The starting design was a 118-residue nanobody, modelled against a largely helical, hydrophobic surface of a bacterial HTH arsR-type domain-containing protein.

Target sequence: MNSIFKALADPTRRKVLELLRERPMTAGELADRFPVSRPTMSAHFAVLKEADLIDSLKIGTTITYQLKLTVLEDALLGFARLFSPTAEEPATPRTDPTPPQEGTTK

Starting binder: QLQLVESGGGLVQAGGSLRLSCTASGSALIMGWFRQGPGKEREFVASILRILGLTYYADSVKGRFTISRDNAKNTLYLQMNSLKSEDTAVYYCAALSVSRDGEPSDHWGKGTRVTVSS

This is the structural model for those sequences.
């Protein structure tokens, strides 16, 4: 199983990533956005870091997180290759052609 | 049991535009478009991540096609501009969903035909 998919299954972790898309944030800033315990938030950060979805920087006693896009970009590329026609495609027997439609149909 | 229903295919002249839609019965982590032209193997067109809005395009469509989505409606779009005859294909909506235990599963629509006349 790809650790990225497991990391993204949780809605709290998804929201953490959305917040970090806007800017880097400290562990405290992130934890304050959620109604869960500090240990629970630390566990979420660890899962995201293990999946290489975030980086951390410690300056003194402060930990700041930032989003890493390379792993997500690789996941999108892998999506394209997972559905490559080099393997048997289970959807092919169920595909019916859509009748032709006139142009500009939206 | 994620269901995907495409619409918006049709006949269009070269240089024209079409917008494809794909309505999903639920949410998915990654959604995208694939196509299969006459006598060709199925090929990737574009994909989009549900969170963050990250996109990826095949080189053959970059700059001409735009993938987008409306999360509130669970609907994926493909805006196709500057269409060429080589874009003629059956276009398939595809999705990757993730279960509560993190297990991915793939889902496919039935396809919608796009024909670009010269």
């Amino acid at each position: 199983m790809n650790s990225i998919f497991k990391a993204l299954a949780d809605p709290t972790r998804r929201k953490v990533l959305e917040l970090l898309r806007e800017r880097p944030m400290t562990a405290g800033e992130l934890a304050d956005r959620f109604p869960v315990s500090r240990p629970t938030m630390s566990a979420h950060f660890a899962v995201l870091k293990e999946a290489d979805l975030i980086d951390s920087l410690k300056i003194g006693t402060t930990i700041t997180y930032q989003l890493k896009l390379t792993v997500l970009e690789d996941a999108l590329l892998g999506f394209a290759r997972l559905f490559s026609p080099t393997a048997e495609e289970p959807a092919t027997p169920r595909t019916d052609p859509t009748p032709p439609q006139e142009g500009t149909t939206k | 049991q994620l269901q995907l229903v495409e619409s918006g295919g049709g006949l269009v002249q070269a240089g024209g535009s079409l917008r494809l839609s794909c309505t999903a019965s639920g949410s998915a982590l990654i959604m995208g478009w694939f196509r299969q032209g006459p006598g060709k193997e199925r090929e990737f067109v574009a994909s989009i991540l549900r969170i963050l809005g990250l996109t990826y395009y095949a080189d053959s469509v970059k700059g001409r096609f735009t993938i987008s989505r409306d999360n509130a409606k669970n609907t994926l779009y493909l805006q196709m501009n500057s269409l060429k005859s080589e874009d003629t294909a059956v276009y398939y909506c595809a999705a990757l969903s993730v279960s509560r235990d993190g297990e991915p599963s793939d889902h496919w629509g039935k396809g919608t035909r796009v024909t670009v006349s010269s």

Numbering runs sequentially along each chain, not by an antibody scheme. The binder's Ile30, Phe34, Leu96 and Trp108 gathered around the target's Phe79 and Phe83, while its Leu49, Leu54 and Tyr56 covered a run of target leucines. Binder Leu29, Val98 and Pro104 met the target's Phe5. All structures and binding effects here were computed, not measured, and may be mistaken. Each round began from the best design so far, the parent sequence.

In the first round, with phenylalanine in place of Leu54, the binder's predicted affinity fell steeply. Leucine had rested against the target's Leu69 and Leu72, and the variant could not be placed reliably. Both side chains are hydrophobic, so the ring's shape may have been the difficulty.

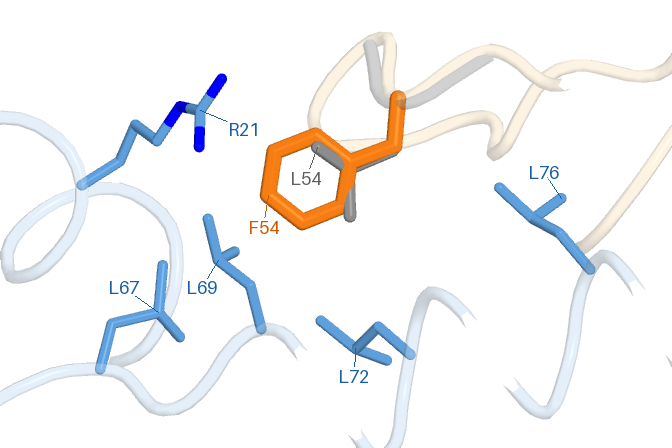
Phenylalanine (orange) in place of Leu54 (gray), laid onto the earlier pose, with target Leu69, Leu72 and Leu76 in blue. The close-ups each come from a single predicted structure, whose polar contacts are dashed; only those that persist from model to model count as bonds in the text.

With tyrosine in place of Pro104, interaction with the target was predicted to be disfavoured. Tyrosine kept the contact with target Phe5 and also reached target Arg94, but the pose shifted, perhaps to accommodate the large ring.

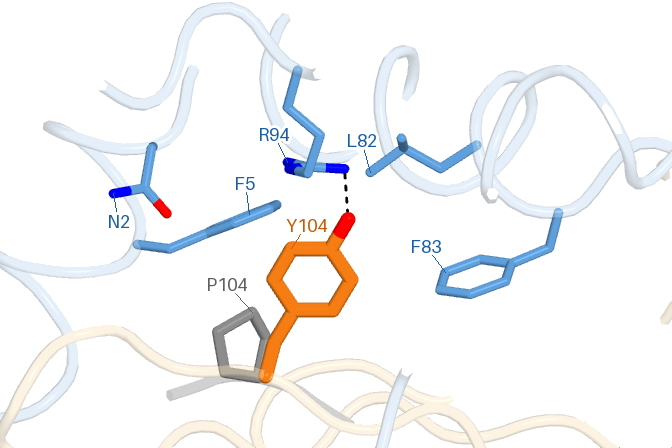
Tyrosine in place of Pro104, the old binder laid onto the new pose, with target Phe5 and Arg94.

Introducing aspartate in place of Gly32 greatly lowered the computed affinity. Glycine had only grazed the target's Phe79, and no dependable pose emerged for the variant. A carboxylate beside that ring would probably give up water without finding a polar partner.

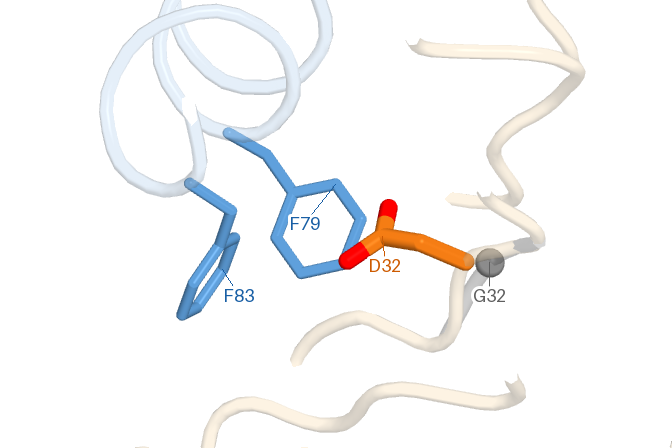
Aspartate in place of Gly32, laid onto the earlier pose, with target Phe79 and Phe83.

The form with tyrosine in place of Ile30 and asparagine in place of Leu96 was predicted to grip far less tightly. Ile30 had touched target Leu76 and Phe79, and Leu96 target Phe5 and Phe79; the variant had no convincing placement. Added bulk, added polarity or both could have been responsible.

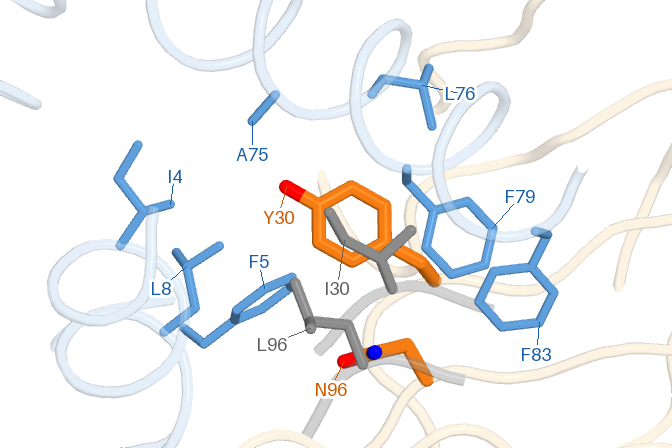
Tyrosine in place of Ile30 and asparagine in place of Leu96, with target Phe5, Leu76 and Phe79.

Carrying lysine in place of Asp106, the binder was expected to attach more firmly. Aspartate had simply leaned on target Phe83. Lysine kept that contact, lay against target Leu82 and hydrogen-bonded to its backbone, a role suited to a long hydrocarbon stem ending in an amine. Binder Ala94 and Leu96 also gained contacts with target Phe83 and Leu82, respectively. This became the parent sequence.

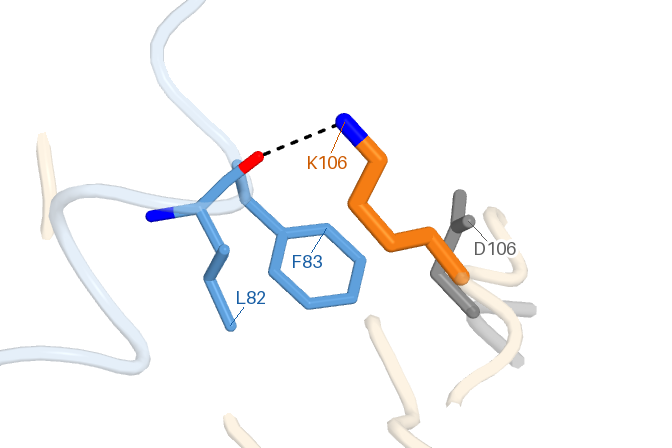
Lysine in place of Asp106, with target Leu82 and Phe83.

Where tryptophan stood in place of Thr55, predicted affinity slipped. Threonine had scarcely met target Leu76, whereas tryptophan reached Gly103 in the target's tail. Meanwhile binder Ile51 lost target Leu17 and Glu18, and binder Leu52 lost target Arg21. Trading helix contacts for a tail contact was apparently a poor exchange.

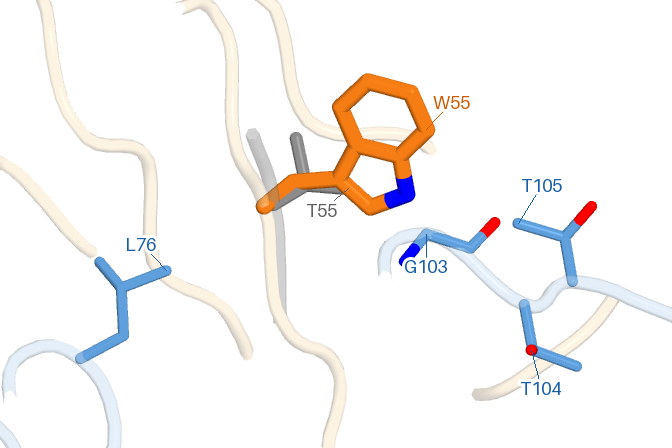
Tryptophan in place of Thr55, the old binder laid onto the new pose, with target Leu76 and Gly103.

With tryptophan in place of Ala94, the modelled interaction was disfavoured. Both residues touched target Phe83, but the pose moved, separating binder Phe34 and Ser47 from target Phe79, and binder Leu96 from target Leu82. The indole may have acted as a wedge.

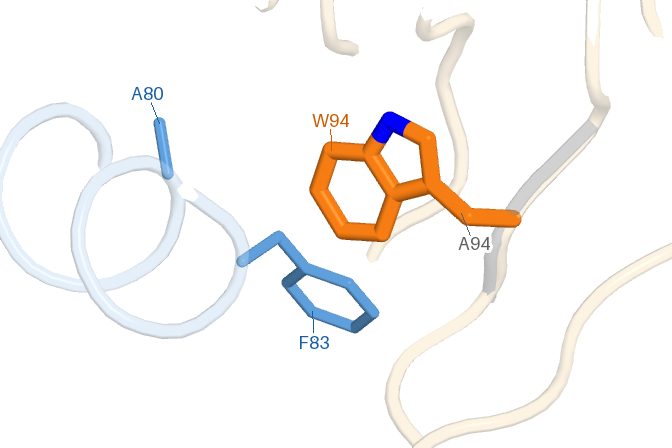
Tryptophan in place of Ala94, the old binder laid onto the new pose, with target Ala80 and Phe83.

Introducing tyrosine in place of Leu54 lowered the expected affinity. Tyrosine retained the target's Leu69 and Leu72 and added its Arg21 and Leu67, yet binder Ile30 lost target Leu76 and binder Ile51 lost target Leu17. A larger side chain can gain neighbours while spoiling the fit elsewhere.

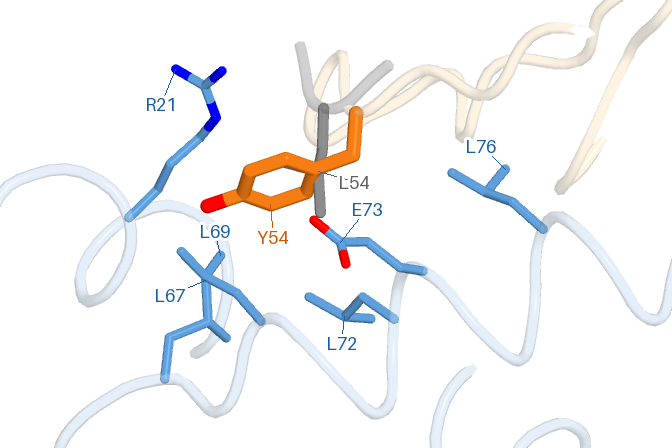
Tyrosine in place of Leu54, with target Arg21, Leu67, Leu69 and Leu72.

The form with arginine in place of Ile30 gripped far less tightly in the prediction. Arginine still touched target Leu76 and Phe79 and even hydrogen-bonded to the Leu76 backbone. The pose shifted, giving binder Arg50 a salt bridge to target Glu18 but parting binder Leu54 from target Leu72. The new bonds seemingly could not pay for crowding a long, charged residue into hydrophobic surroundings.

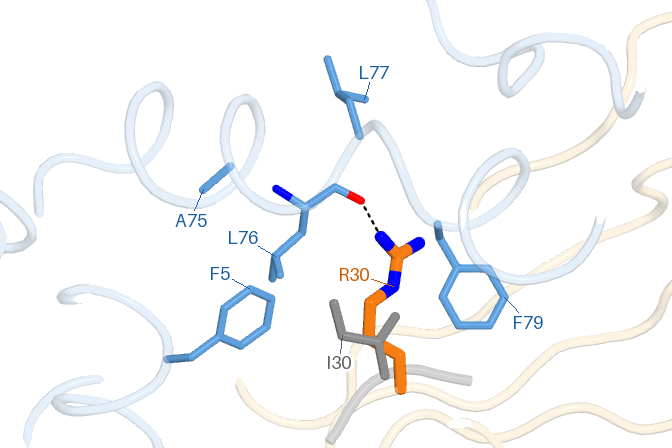
Arginine in place of Ile30, with target Leu76 and Phe79.

Carrying leucine in place of Ile30, the binder was predicted to attach less firmly. Contacts with target Leu76 and Phe79 survived, but binder Ile51 lost target Glu18 and binder Leu96 lost target Leu82. These isomers differ only in branching, which suggests sensitivity to shape, though the local contacts did not explain the result.

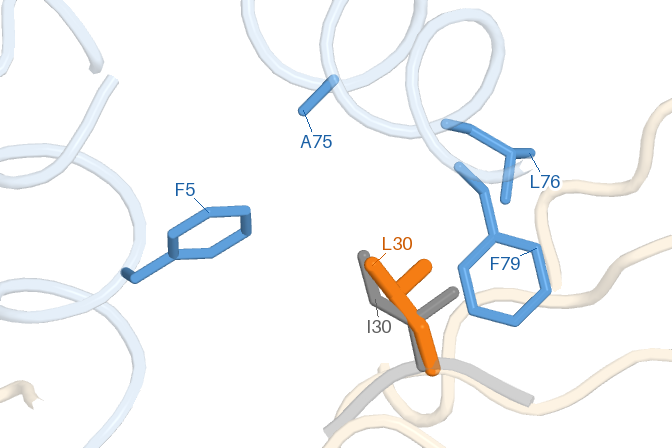
Leucine in place of Ile30, with target Phe5, Leu76 and Phe79.

Where lysine was put in place of Leu54, computed affinity dropped. A salt bridge to target Glu73 replaced the packing against target Leu69 and Leu72. In the altered pose, despite some new contacts, binder Phe34 and Ser47 left target Phe79 and binder Phe44 left target Ala80. Like the two rings, lysine seemed a poorer match for this patch than compact, nonpolar leucine.

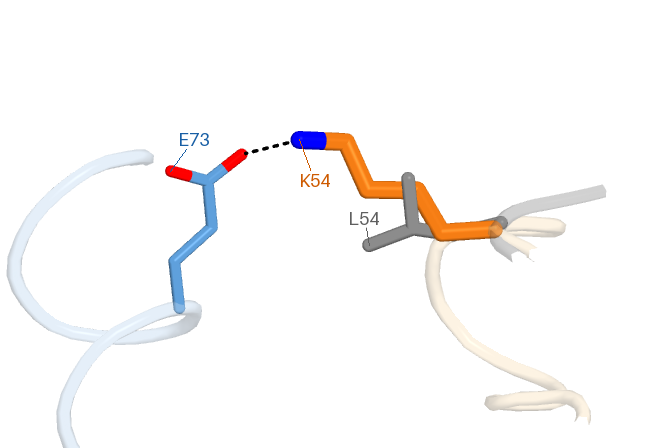
Lysine in place of Leu54, the old binder laid onto the new pose, with target Glu73.

With proline in place of Ile30 and valine in place of Arg50, the predicted interaction was essentially unaffected. Proline touched target Phe5 and Phe79, where isoleucine had touched target Leu76 and Phe79. Valine removed a positive charge near the target's Arg14, along with most of that contact. Gains and losses may have cancelled, and the parent sequence stayed as it was.

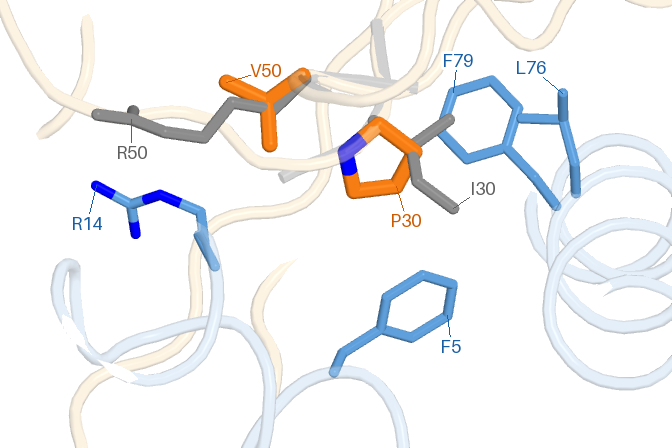
Proline in place of Ile30 and valine in place of Arg50, the old binder laid onto the new pose, with target Phe5, Arg14 and Phe79.

Introducing lysine in place of Leu29 sharply lowered the predicted affinity. Leucine had nestled against target Phe5 and Leu8, and the variant found no trustworthy pose. Those nonpolar side chains presumably offered nothing to compensate for burying a charge.

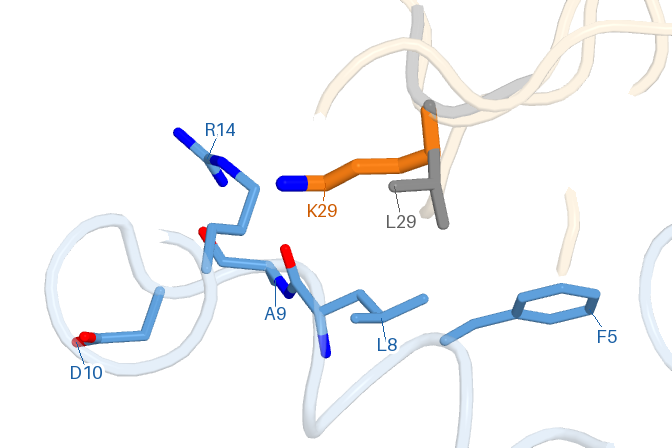
Lysine in place of Leu29, laid onto the earlier pose, with target Phe5 and Leu8.

The form with methionine in place of Ala94 was expected to grip less tightly. Alanine had touched target Phe83, but methionine made no lasting contact. The binder shifted, and its Phe34 and Ser47 lost target Phe79, as they had with tryptophan here. Both rounds suggested room for only a small residue.

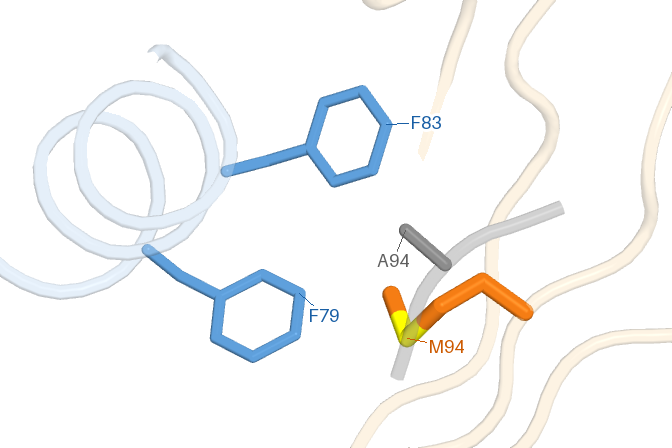
Methionine in place of Ala94, with target Phe79 and Phe83.

Carrying threonine in place of Ser47 and arginine in place of Leu96, the binder was predicted to attach more firmly. Threonine, one methyl larger than serine, kept target Phe79 and added target Leu76. Arginine kept leucine's contacts with the target's Phe5, Phe79 and Leu82, though not Phe83; its flat, charged end can lie favourably against aromatic rings. Binder Ile30 gained target Ala75, while binder Lys106 lost its hydrogen bond. Neither substitution could be credited alone, and both entered the parent sequence.

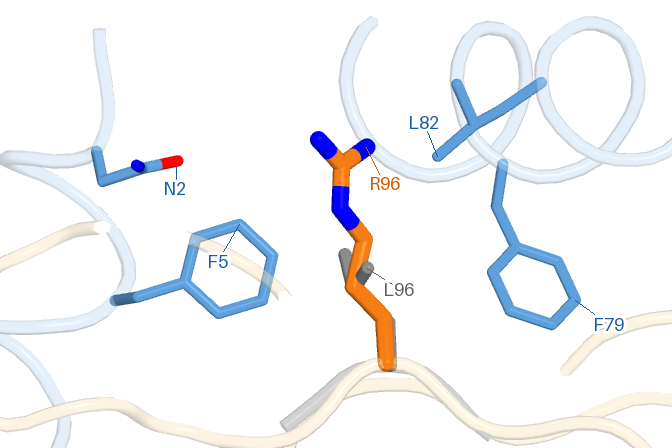
Arginine in place of Leu96, the old binder laid onto the new pose, with target Phe5, Phe79 and Leu82.

Where serine went in place of Thr47 and isoleucine in place of Arg50, modelled affinity plunged. Serine kept target Phe79 but lost target Leu76, and isoleucine gave up arginine's contact with target Arg14. This was consistent with a useful methyl on threonine, but the accompanying substitution left the cause unresolved.

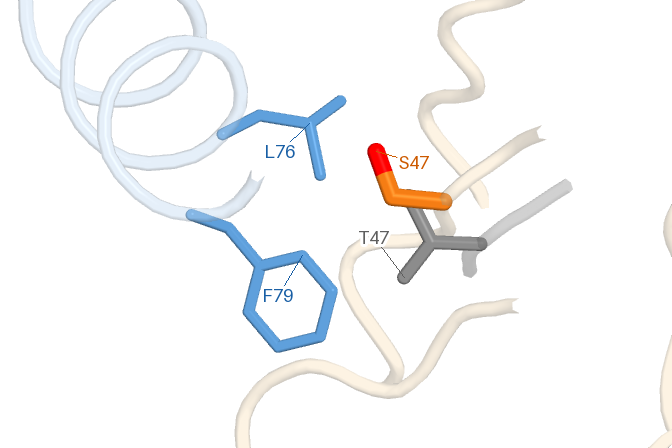
Serine in place of Thr47, with target Leu76 and Phe79.

With valine in place of Pro104, interaction with the target was predicted to be favoured. Proline had no steady target contact in this parent sequence, whereas valine met target Asn2 and Phe5 in an adjusted pose. A compact hydrophobic residue may suit this spot better than tyrosine, although that was tried in an earlier background. Valine was kept.

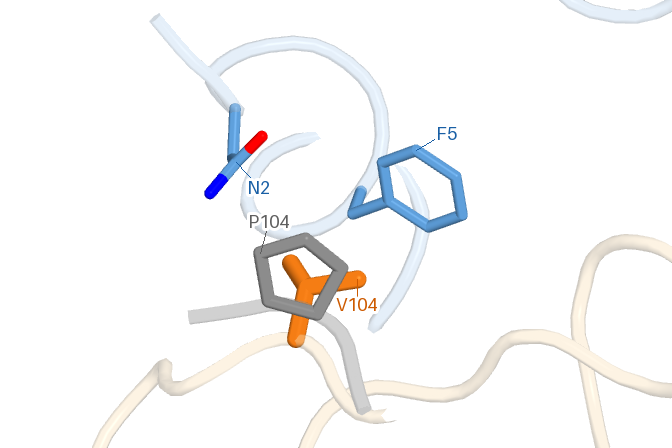
Valine in place of Pro104, the old binder laid onto the new pose, with target Asn2 and Phe5.

The best design overall thus carried Thr47, Arg96, Val104 and Lys106. It was predicted to bind far better than the starting nanobody, with a confidently modelled interface.

Final binder: QLQLVESGGGLVQAGGSLRLSCTASGSALIMGWFRQGPGKEREFVATILRILGLTYYADSVKGRFTISRDNAKNTLYLQMNSLKSEDTAVYYCAARSVSRDGEVSKHWGKGTRVTVSS

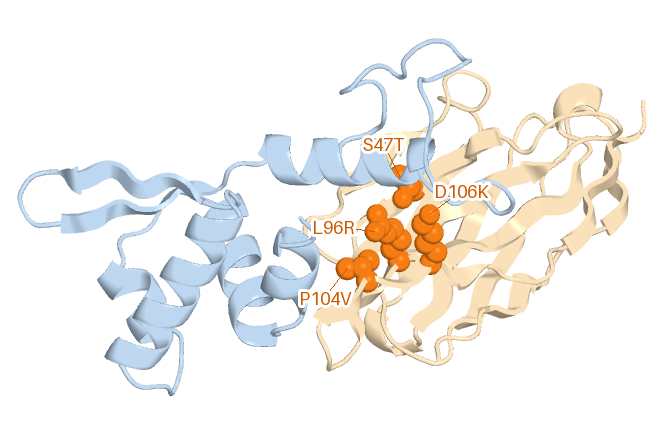
The whole final complex, with the target pale blue, the binder pale orange and the side chains that differ from the start as orange spheres.

For this target, the predictions favoured a closely fitted, mostly hydrophobic surface over its Phe5, Phe79, Phe83 and neighbouring leucines. On the binder, that meant branched aliphatic residues at Leu29, Ile30 and Leu54, a small Ala94 and an uncrowded Gly32. Binder Phe34 and Trp108 supplied aromatic contacts, and its Ile51 and Leu52 lay along the target helix from Arg14 to Arg21, though none of these was varied. The preferred additions were compact Val104 beside target Phe5, long-stemmed Lys106 beside target Phe83, and Thr47 together with Arg96 around target Phe79.

The predictions went against the charges tried at binder positions 29, 30, 32 and 54, aromatic rings at 54, 55 and 104, and bulk at 94. A new salt bridge or hydrogen bond did not rescue variants that disturbed the hydrophobic fit, so preserving that fit appeared to matter most.